# Reading the interface of a minibinder against a lipocalin-like protein

The target was a lipocalin-like domain-containing protein from Micromonosporaceae.

Target sequence: MQRGTRQMSARVTRCRHHRSMDVEQVVGSFVVEIGFRQAWPFLGLCDNRPTPAQEARLYIDASWTLEVATSAKGTAGDDIAWLTAAIALNGRTIDTARVYDDGSLSLRTDTGITLVVSGELEPDTTGEAWRLTSWHSR

Starting minibinder sequence: MSLEELVKKLIEVYEENKDDFDEIMKEAKKEKKKKGKPGPDDEGDDLLLIFYVFYSSSGDLVVRFIIKSPDGYTYKLIRLTN

A model of the two together, with the target as the first chain:
């Protein structure tokens, strides 16, 4: 995307960046942390083993929606909106994880709560709209 | 405890500590523009964990957040569940 050709739309760039991660690897993990890391809205995910061998970290840098009994939405910079909405995710298990063609991330929990993070870059976005990472903790 | 009660308590904790939270968040927003998000090799070890809610080993829902002090940072822990 950063070649000498005309920069493709943010949608194409977002899709390539987001598809570098296999988001389905978080299926079966549960939410152990919500909050902020370095000002990004953040979820910490942990596998369901007695001694967790893998953790995943979701950093949000774009608009998001969270569907529960009452919908919530916000931008990455709306700190109180994230905290008050995301607390519903605490302790929930991820049943479904998908990345759509437009670069959006969708996570659905065992209780039917669905988080969607937009794949569109915003002026304040640092790099990609969201990033899901994993690491070994042994 | 109901989700509505948890949200109310979380808002109370946030509002009671808003000045400390806003100060730290302002600093963190400057740092994120310099560093960007962690990659697979970084894993976020050098990122400041500012404010988060988690389940303790006893099953209580707890808020941890950073307070700036003269010597650096300290943490507060507040139990949200009864």
């Amino acid at each position: 995307m950063q070649r000498g050709t005309r920069q493709m739309s943010a949608r194409v760039t977002r899709c390539r960046h987001h598809r570098s991660m296999d988001v389905e690897q978080v299926v079966g993990s549960f939410v152990v942390e919500i909050g902020f890391r370095q000002a990004w809205p953040f979820l910490g995910l942990c596998d369901n083993r007695p001694t967790p061998a893998q953790e995943a970290r979701l950093y949000i840098d774009a608009s998001w929606t969270l569907e529960v009994a009452t919908s919530a939405k916000g931008t990455a910079g709306d700190d109180i909106a994230w905290l008050t909405a995301a607390i519903a995710l605490n302790g929930r298990t991820i049943d479904t994880a998908r990345v759509y063609d437009d670069g959006s991330l969708s996570l659905r929990t065992d209780t039917g709560i669905t988080l969607v993070v937009s794949g569109e870059l915003e002026p304040d976005t640092t790099g990609e709209a969201w990033r899901l990472t994993s690491w070994h903790s042994r | 405890m109901s989700l509505e009660e948890l949200v109310k308590k979380l808002i109370e904790v946030y509002e009671e500590n808003k000045d400390d939270f806003d100060e730290i968040m302002k600093e963190a927003k400057k740092e994120k523009k310099k560093k960007g998000k962690p990659g697979p090799d970084d894993e976020g070890d050098d990122l400041l964990l500012i404010f988060y809610v988690f389940y303790s080993s006893s099953g209580d829902l707890v808020v941890r957040f950073i307070i700036k002090s003269p010597d650096g940072y300290t943490y507060k822990l507040i139990r949200l569940t009864n």

All structures and outcomes here were computed, so "stronger" and "weaker" refer to predictions and never to measured affinities.

## The binder's first helix and the loop after it

The first variant, Leu6Lys, left predicted binding about the same. In the binder's first helix, Leu6 had only grazed target Ile87, and lysine did likewise. The position probably lay far enough toward the rim of the interface to accept a charge. The starting design remained the incumbent, the best design so far and the basis for the next variant.

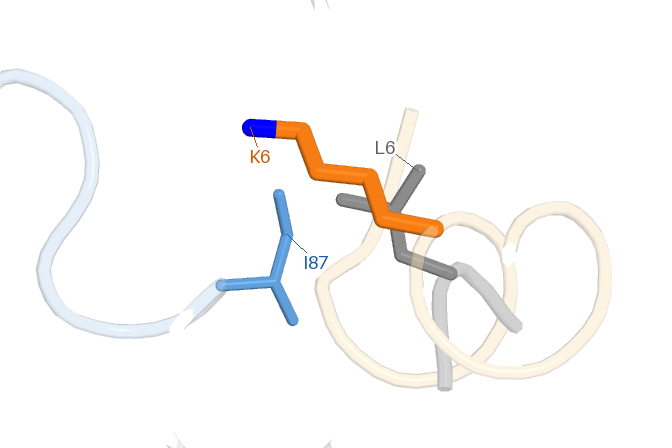
Leu6Lys beside target Ile87, with the old side chain in gray, the new one in orange and the target in blue. Here and below, any dashes link polar atoms that lie close in one sampled model; a bond that most other predictions lack is treated as absent in the text.

Lys37Leu, in the binder's loop, made no appreciable difference to predicted binding. The lysine had formed a salt bridge with target Asp61 and hydrogen bonds to the backbone of target Thr126 and Glu128. Leucine gave these up but lay against target Trp40, Asp61, Glu128, Trp130 and Arg131. Its packing may have compensated for the lost polar bonds, and the mutation was not kept.

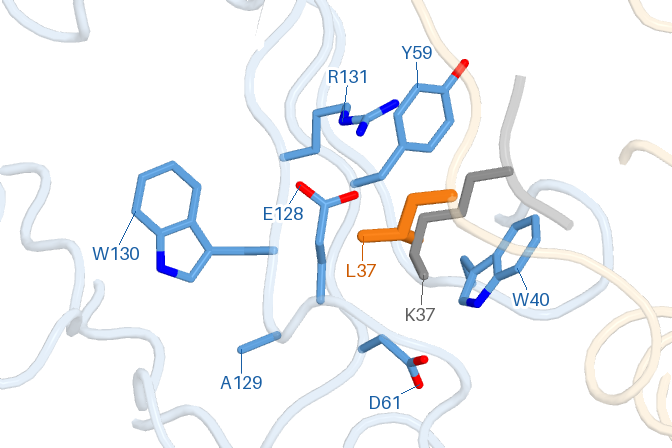
Lys37Leu among target Trp40, Tyr59, Asp61, Glu128, Trp130 and Arg131.

With Leu47Gln, farther along the loop, predicted binding stayed level with the incumbent. Leucine had rested on target Gln38 and Tyr59, whereas glutamine merely brushed target Arg37 and Arg57. Either the leucine contributed little, or new contacts elsewhere, such as binder Pro38 on target Trp40, made up for it.

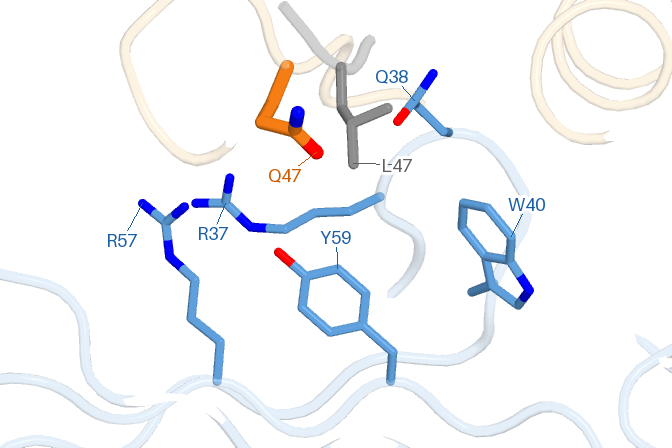
Leu47Gln with target Arg37, Gln38, Trp40, Arg57 and Tyr59.

The helix pair Tyr14Met + Ala28Tyr weakened predicted binding and was discarded. Binder Tyr14 had touched target Ile80, and binder Ala28 had sat against target Gln38 and Ala39. The variant could not be placed reliably on the target, so it offered no contacts to interpret. A ring in place of a methyl group might have crowded position 28, but the two mutations could not be judged separately.

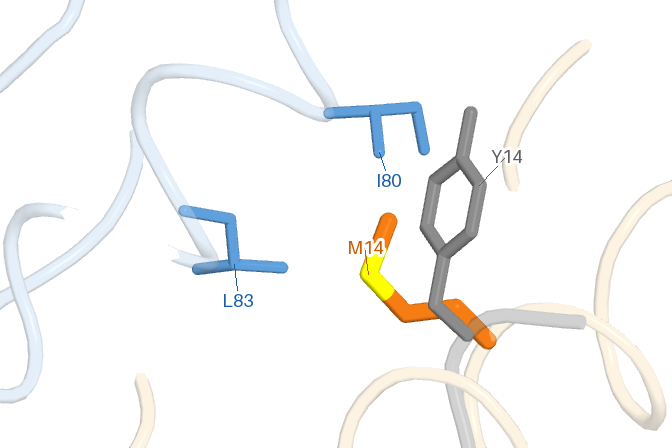
Tyr14Met, one mutation of the pair, with target Ile80 and Leu83.

Val7Leu + Leu47Met matched the incumbent in predicted binding. On the binder's helix, Leu7 met target Thr84 just as valine had. Binder Met47 traded the leucine's packing for a backbone hydrogen bond with target Gln38, which binder Leu48 had made before. The loop seemed able to shift that bond between neighbors at little cost.

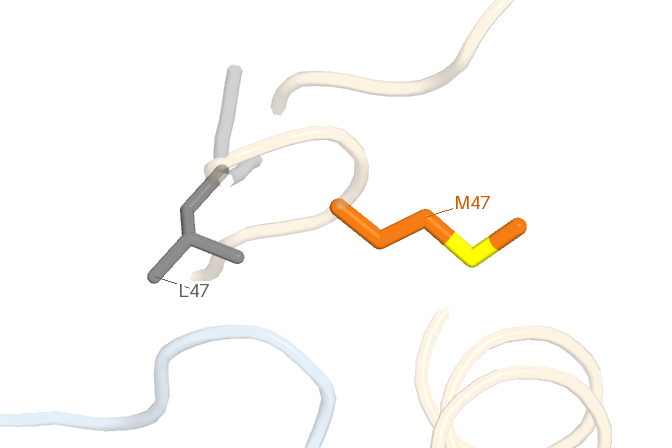
Leu47Met, with the old binder overlaid on the new pose and no target residue near enough to draw.

Predicted binding was essentially unchanged by Leu6Phe. The larger ring made fuller contact with target Ile87, but binder Leu3 lost its own contact with that residue. Since leucine, lysine and phenylalanine all fared alike, position 6 appeared to matter little. The starting design was still the incumbent.

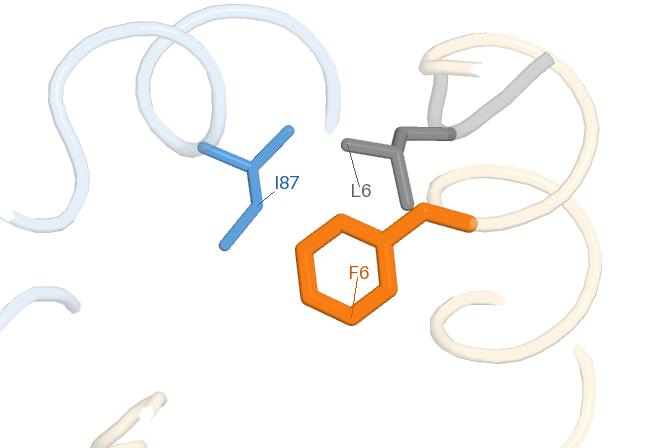
Leu6Phe next to target Ile87.

## The binder's first strand and its neighbors

Tyr52Ile, in the binder's first strand, made predicted binding stronger. Tyrosine had contacted target Glu33. Isoleucine kept that contact and also reached target Gly35 and Phe42, while binder Phe54 settled against Glu33. Isoleucine branches close to the backbone and favors an extended conformation, so it may have both suited the strand and fitted the nonpolar surface of Phe42 better. This variant became the incumbent.

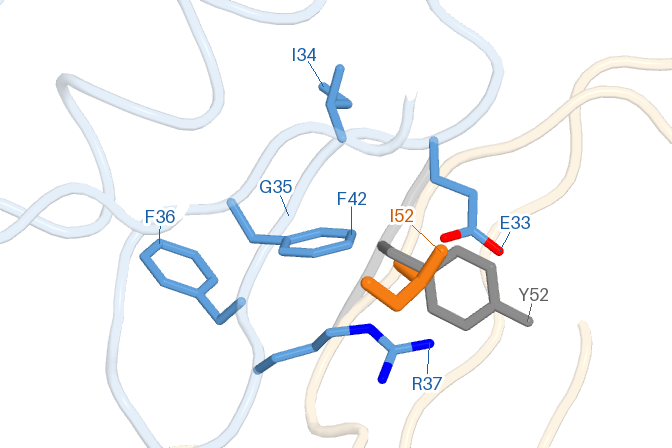
Tyr52Ile with target Glu33 through Arg37 and Phe42.

On that background, Leu3Trp + Phe51Met gave no clear change in predicted binding. Binder Trp3 covered target Ile87 and Ala88 as leucine had. Binder Met51 preserved both the backbone hydrogen bond to target Phe36 and the contact with target Leu83. Each hydrophobic replacement apparently did much the same job as the original, and neither was carried forward.

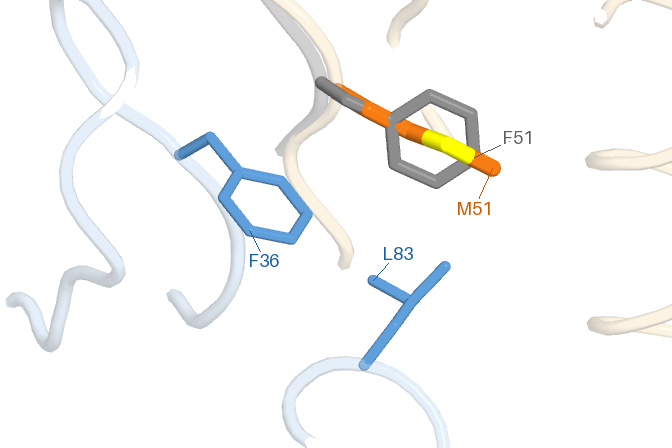
Phe51Met, one mutation of the pair, with target Phe36 and Leu83.

For Tyr14Phe + Asp46Tyr, predicted binding was comparable to the incumbent's. Binder Phe14 still lay against target Ile80 and Leu83, suggesting that the tyrosine hydroxyl was dispensable. In the binder's loop, position 46 exchanged salt bridges with target Arg37 and Arg57 for a backbone hydrogen bond with target Gln38. The pose also shifted, with gains and losses elsewhere that may have balanced out. The pair was set aside.

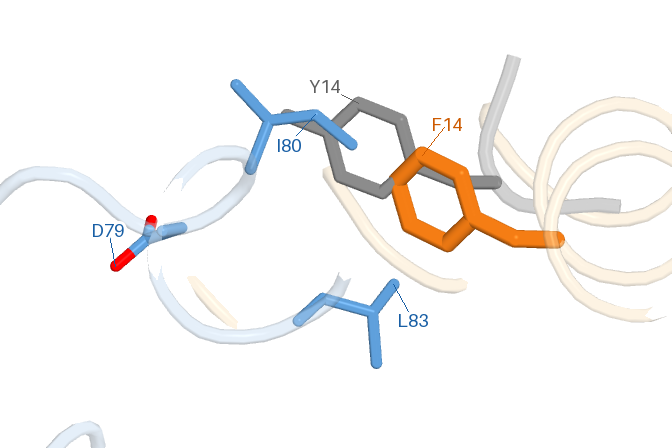
Tyr14Phe, one mutation of the pair, with target Asp79, Ile80 and Leu83.

## The binder's loop and the ends of its helix

Lys33Arg + Gly39Pro produced much stronger predicted binding. Near the end of the binder's helix, Lys33 had lacked a steady partner, and arginine only skimmed target Asp124 and Thr126. In the loop, Gly39 had lightly touched target Arg131 and Thr133, whereas proline nestled against target Arg37 and Gln38. Binder Lys29 also gained a salt bridge with target Asp79 and a hydrogen bond to the backbone of target Gly77.

Replacing flexible glycine with proline restricts the backbone, which may have held the loop in a shape that fitted the target. Neither mutation was tested alone, however, so the credit belonged to the pair. Both joined Tyr52Ile in the new incumbent.

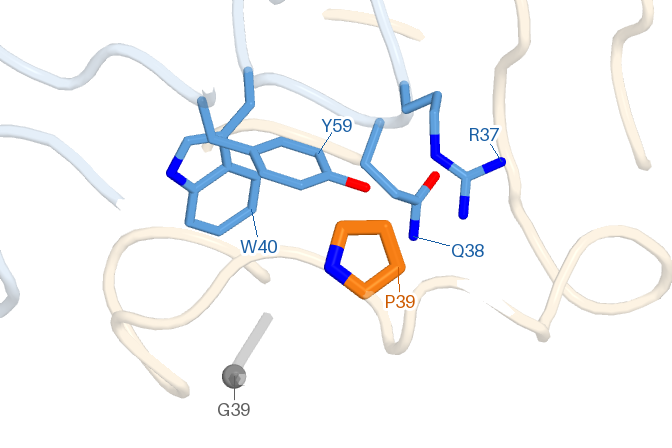
Gly39Pro with target Arg37, Gln38, Trp40 and Tyr59, the old binder overlaid on the new pose.

Predicted binding became weaker with Pro38Trp. The binder's proline had rested on target Trp40, Tyr59 and Arg131. Tryptophan kept those partners, reached target Asp61 and Trp130, and hydrogen-bonded to target Glu128. Meanwhile, binder Lys32 lost its hydrogen bond to target Ala39, and binder Pro40 lost one to target Arg37. The broader contact apparently did not repay the disturbance around it, and Pro38 was retained.

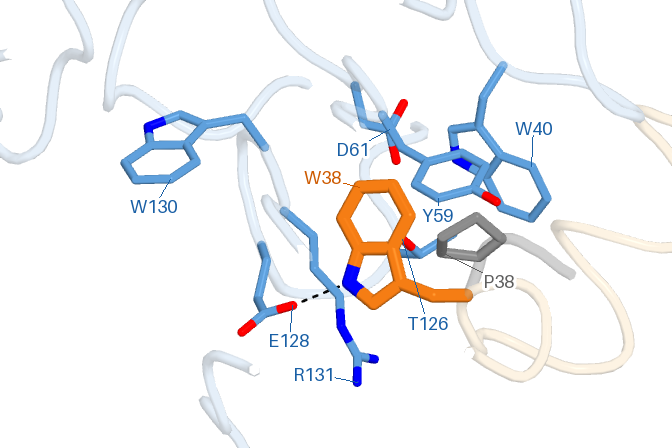
Pro38Trp among target Trp40, Tyr59, Asp61, Glu128, Trp130 and Arg131.

Leu3Phe, near the start of the helix, also led to weaker predicted binding and was dropped. Phenylalanine touched target Ile87 and Ala88 as leucine had, but binder Val7 left target Thr84, and binder Lys29 and Lys32 lost hydrogen bonds to the target backbone. The ring may have altered how the helix sat. Size alone was a poor explanation, because tryptophan had been tolerated here, although with a second mutation and in an earlier incumbent.

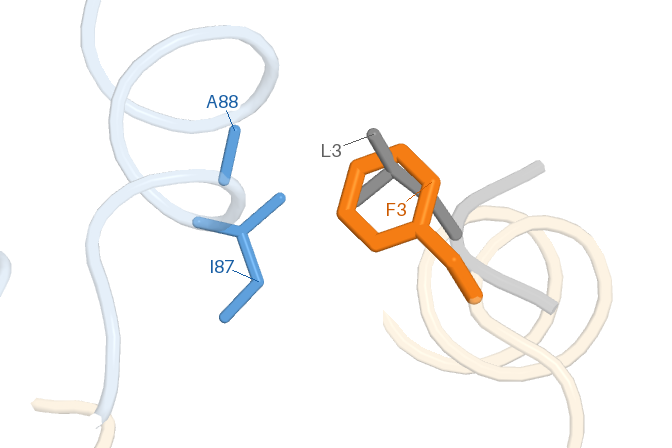
Leu3Phe beside target Ile87 and Ala88.

The loop mutation Asp41Glu left predicted binding far weaker than the incumbent's. Aspartate had formed a salt bridge and a backbone hydrogen bond with target Arg57, along with hydrogen bonds to target Tyr59 and Thr133. Glutamate still reached Arg57 and Tyr59 and even paired with target Arg37. Elsewhere, though, binder Phe51 lost its backbone bond and packing with target Phe36. With the charge unchanged, the extra methylene group probably forced a rearrangement that spread to the strand, and aspartate stayed.

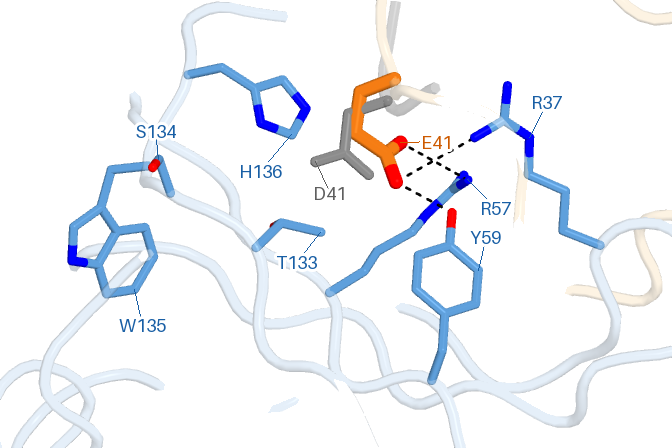
Asp41Glu with target Arg37, Arg57, Tyr59, Thr133 and Trp135.

## Along the paired strands

Val53Trp sharply weakened predicted binding. On the binder's strand, valine had fitted against target Ile34 and shared a backbone hydrogen bond with it. Tryptophan lost both interactions and made only glancing contact with target Val32, while binder Phe51 again parted from target Phe36. The indole was probably too large to let the two backbones pair as before. The incumbent stood.

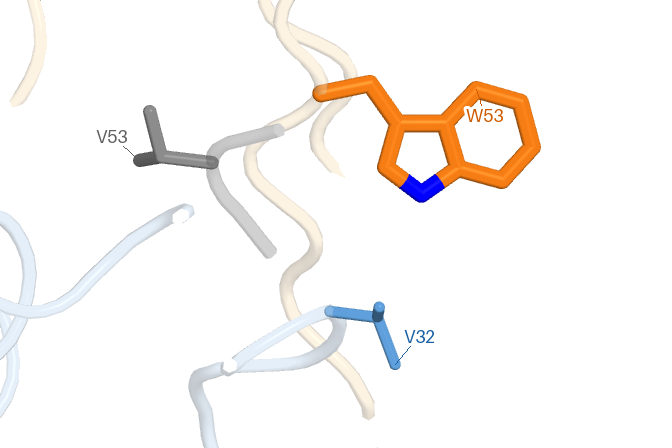
Val53Trp near target Val32, with the old binder overlaid on the new pose.

With Tyr55Arg, predicted binding was likewise much weaker. The binder's tyrosine had leaned on target Asn90, but arginine found no lasting partner. The backbone bond to target Phe36 passed from binder Phe51 to Leu49, as it had with Val53Trp. The flat ring may have helped seat the strand in a way that a flexible, charged chain could not, and it was kept.

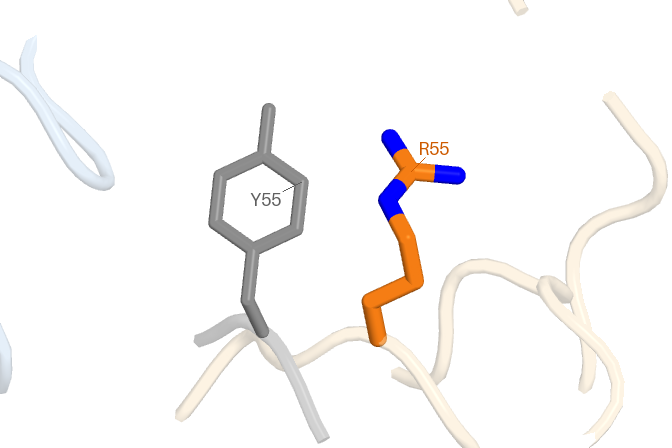
Tyr55Arg, with the old binder superimposed on the new pose and no target residue within drawing range.

## Around the target loop from Arg37 to Trp40

Ala28Lys, in the binder's helix, caused a large drop in predicted binding strength and was rejected. Lysine still touched target Gln38 and Ala39, yet the binder's strand suffered: Phe51 lost its backbone bond to target Phe36, and Ile52 came away from target Glu33 and Phe42. The likely reading was that only a small residue let the helix and strand engage together. That also fitted the weaker prediction for the earlier pair containing Ala28Tyr.

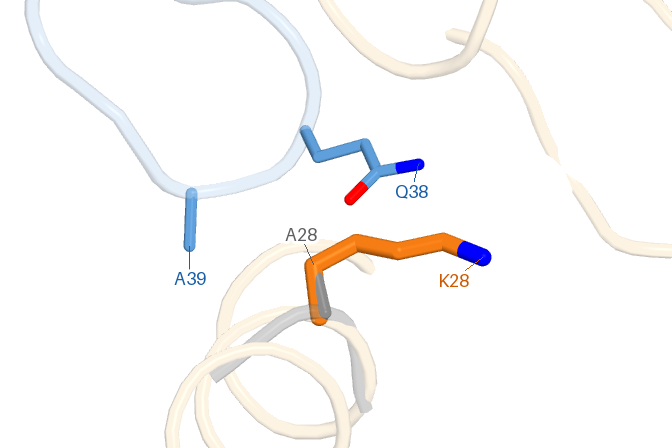
Ala28Lys beside target Gln38 and Ala39.

One helical turn farther on, Lys32Arg made predicted binding weaker. Arginine preserved the contacts with target Ala39 and Trp40, including the hydrogen bond to the Ala39 backbone, but lost the lysine's salt bridge with target Asp61. Positive charge alone did not seem to suffice, perhaps because the broad guanidinium group could not sit where the compact amine had. Lys32 remained.

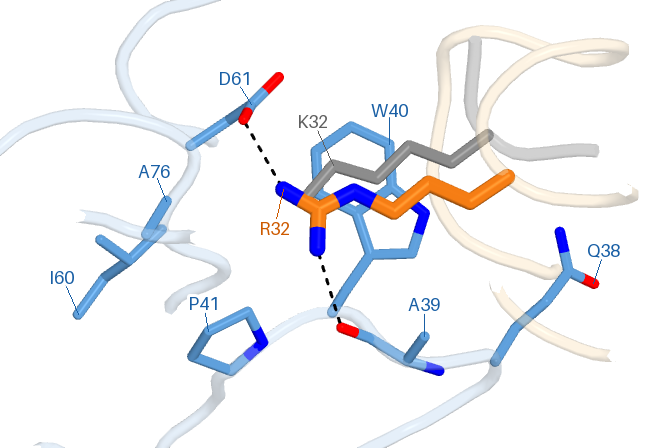
Lys32Arg with target Gln38, Ala39, Trp40 and Asp61.

Leu47Glu, in the binder's loop, strengthened predicted binding. In the incumbent, leucine had lain against target Arg37 and Gln38, whereas glutamate had no steady contact, so its own interactions did not explain the gain. Around it, binder Pro39 and Gly44 gained backbone hydrogen bonds to target Arg37, and binder Asp41 gained a salt bridge with it, although some loop and strand contacts were lost.

The loop may have resettled around Arg37, helped by extra negative charge near the target's arginines. Uncharged glutamine and methionine had brought no gain here, but they were tried in the starting design, so charge was not the only difference. The variant became the incumbent.

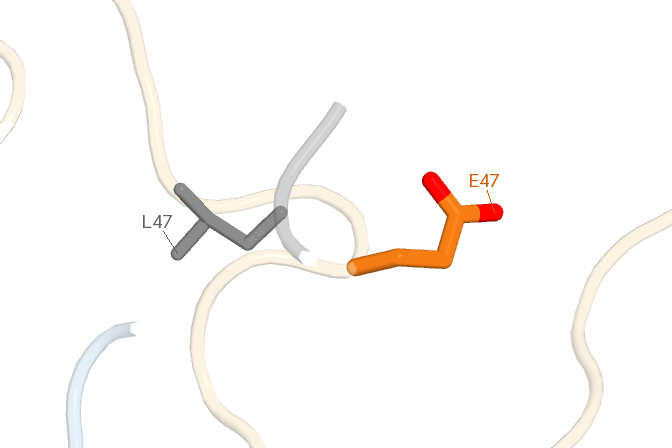
Leu47Glu, with the old binder overlaid on the new pose and no target residue close enough to show.

## The whole interface

The best design overall carried Lys33Arg + Gly39Pro + Leu47Glu + Tyr52Ile. Its predicted binding was far stronger than that of the starting design, and its interface was modelled with confidence.

Final sequence: MSLEELVKKLIEVYEENKDDFDEIMKEAKKEKRKKGKPPPDDEGDDELLIFIVFYSSSGDLVVRFIIKSPDGYTYKLIRLTN

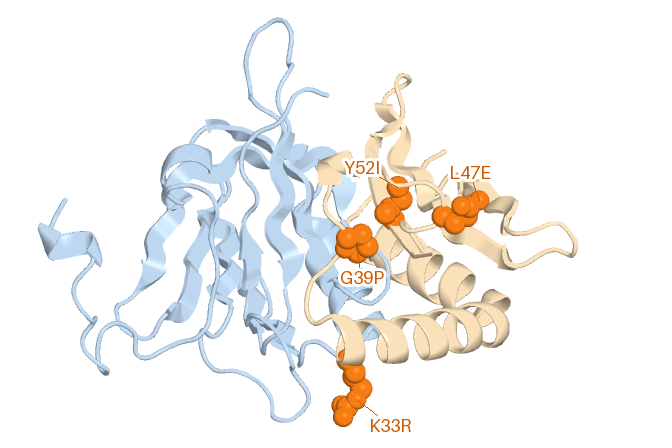
The final complex, with the target in pale blue, the binder in pale orange and the side chains that differ from the start as orange spheres.

The predictions favored a binder strand whose backbone paired with target Ile34 and Phe36, here through binder Ile50, Phe51 and Val53. Along that strand, they preferred branched hydrophobic isoleucine at position 52 against target Phe42, compact valine at 53, and aromatic tyrosine at 55 beside target Asn90.

On the binder's helix, a largely hydrophobic face of Leu3, Val7, Leu10, Ile11 and Tyr14 covered the target helix from Ile80 to Ala88, while binder Phe21 and Met25 met target Phe36. The favored helix also had a small residue at position 28 and lysines at 29 and 32, which paired with target Asp79 and Asp61 respectively. Binder position 6 accepted varied chemistry without benefit.

In the binder's loop, the predictions favored a proline-rich, acidic stretch: Pro38 against target Trp40 and Tyr59, Pro39 (introduced together with Arg33) against target Gln38, Asp41 and Asp45 paired with target Arg37 and Arg57, and glutamate at 47.

The changes to avoid, by these predictions, were bulky replacements at binder positions 28, 38 and 53, phenylalanine at 3, arginine at 55, and even the charge-preserving Asp41Glu and Lys32Arg. Several of these kept or added local contacts while hydrogen bonds were lost elsewhere, so a side chain was best judged by its effect on the whole interface.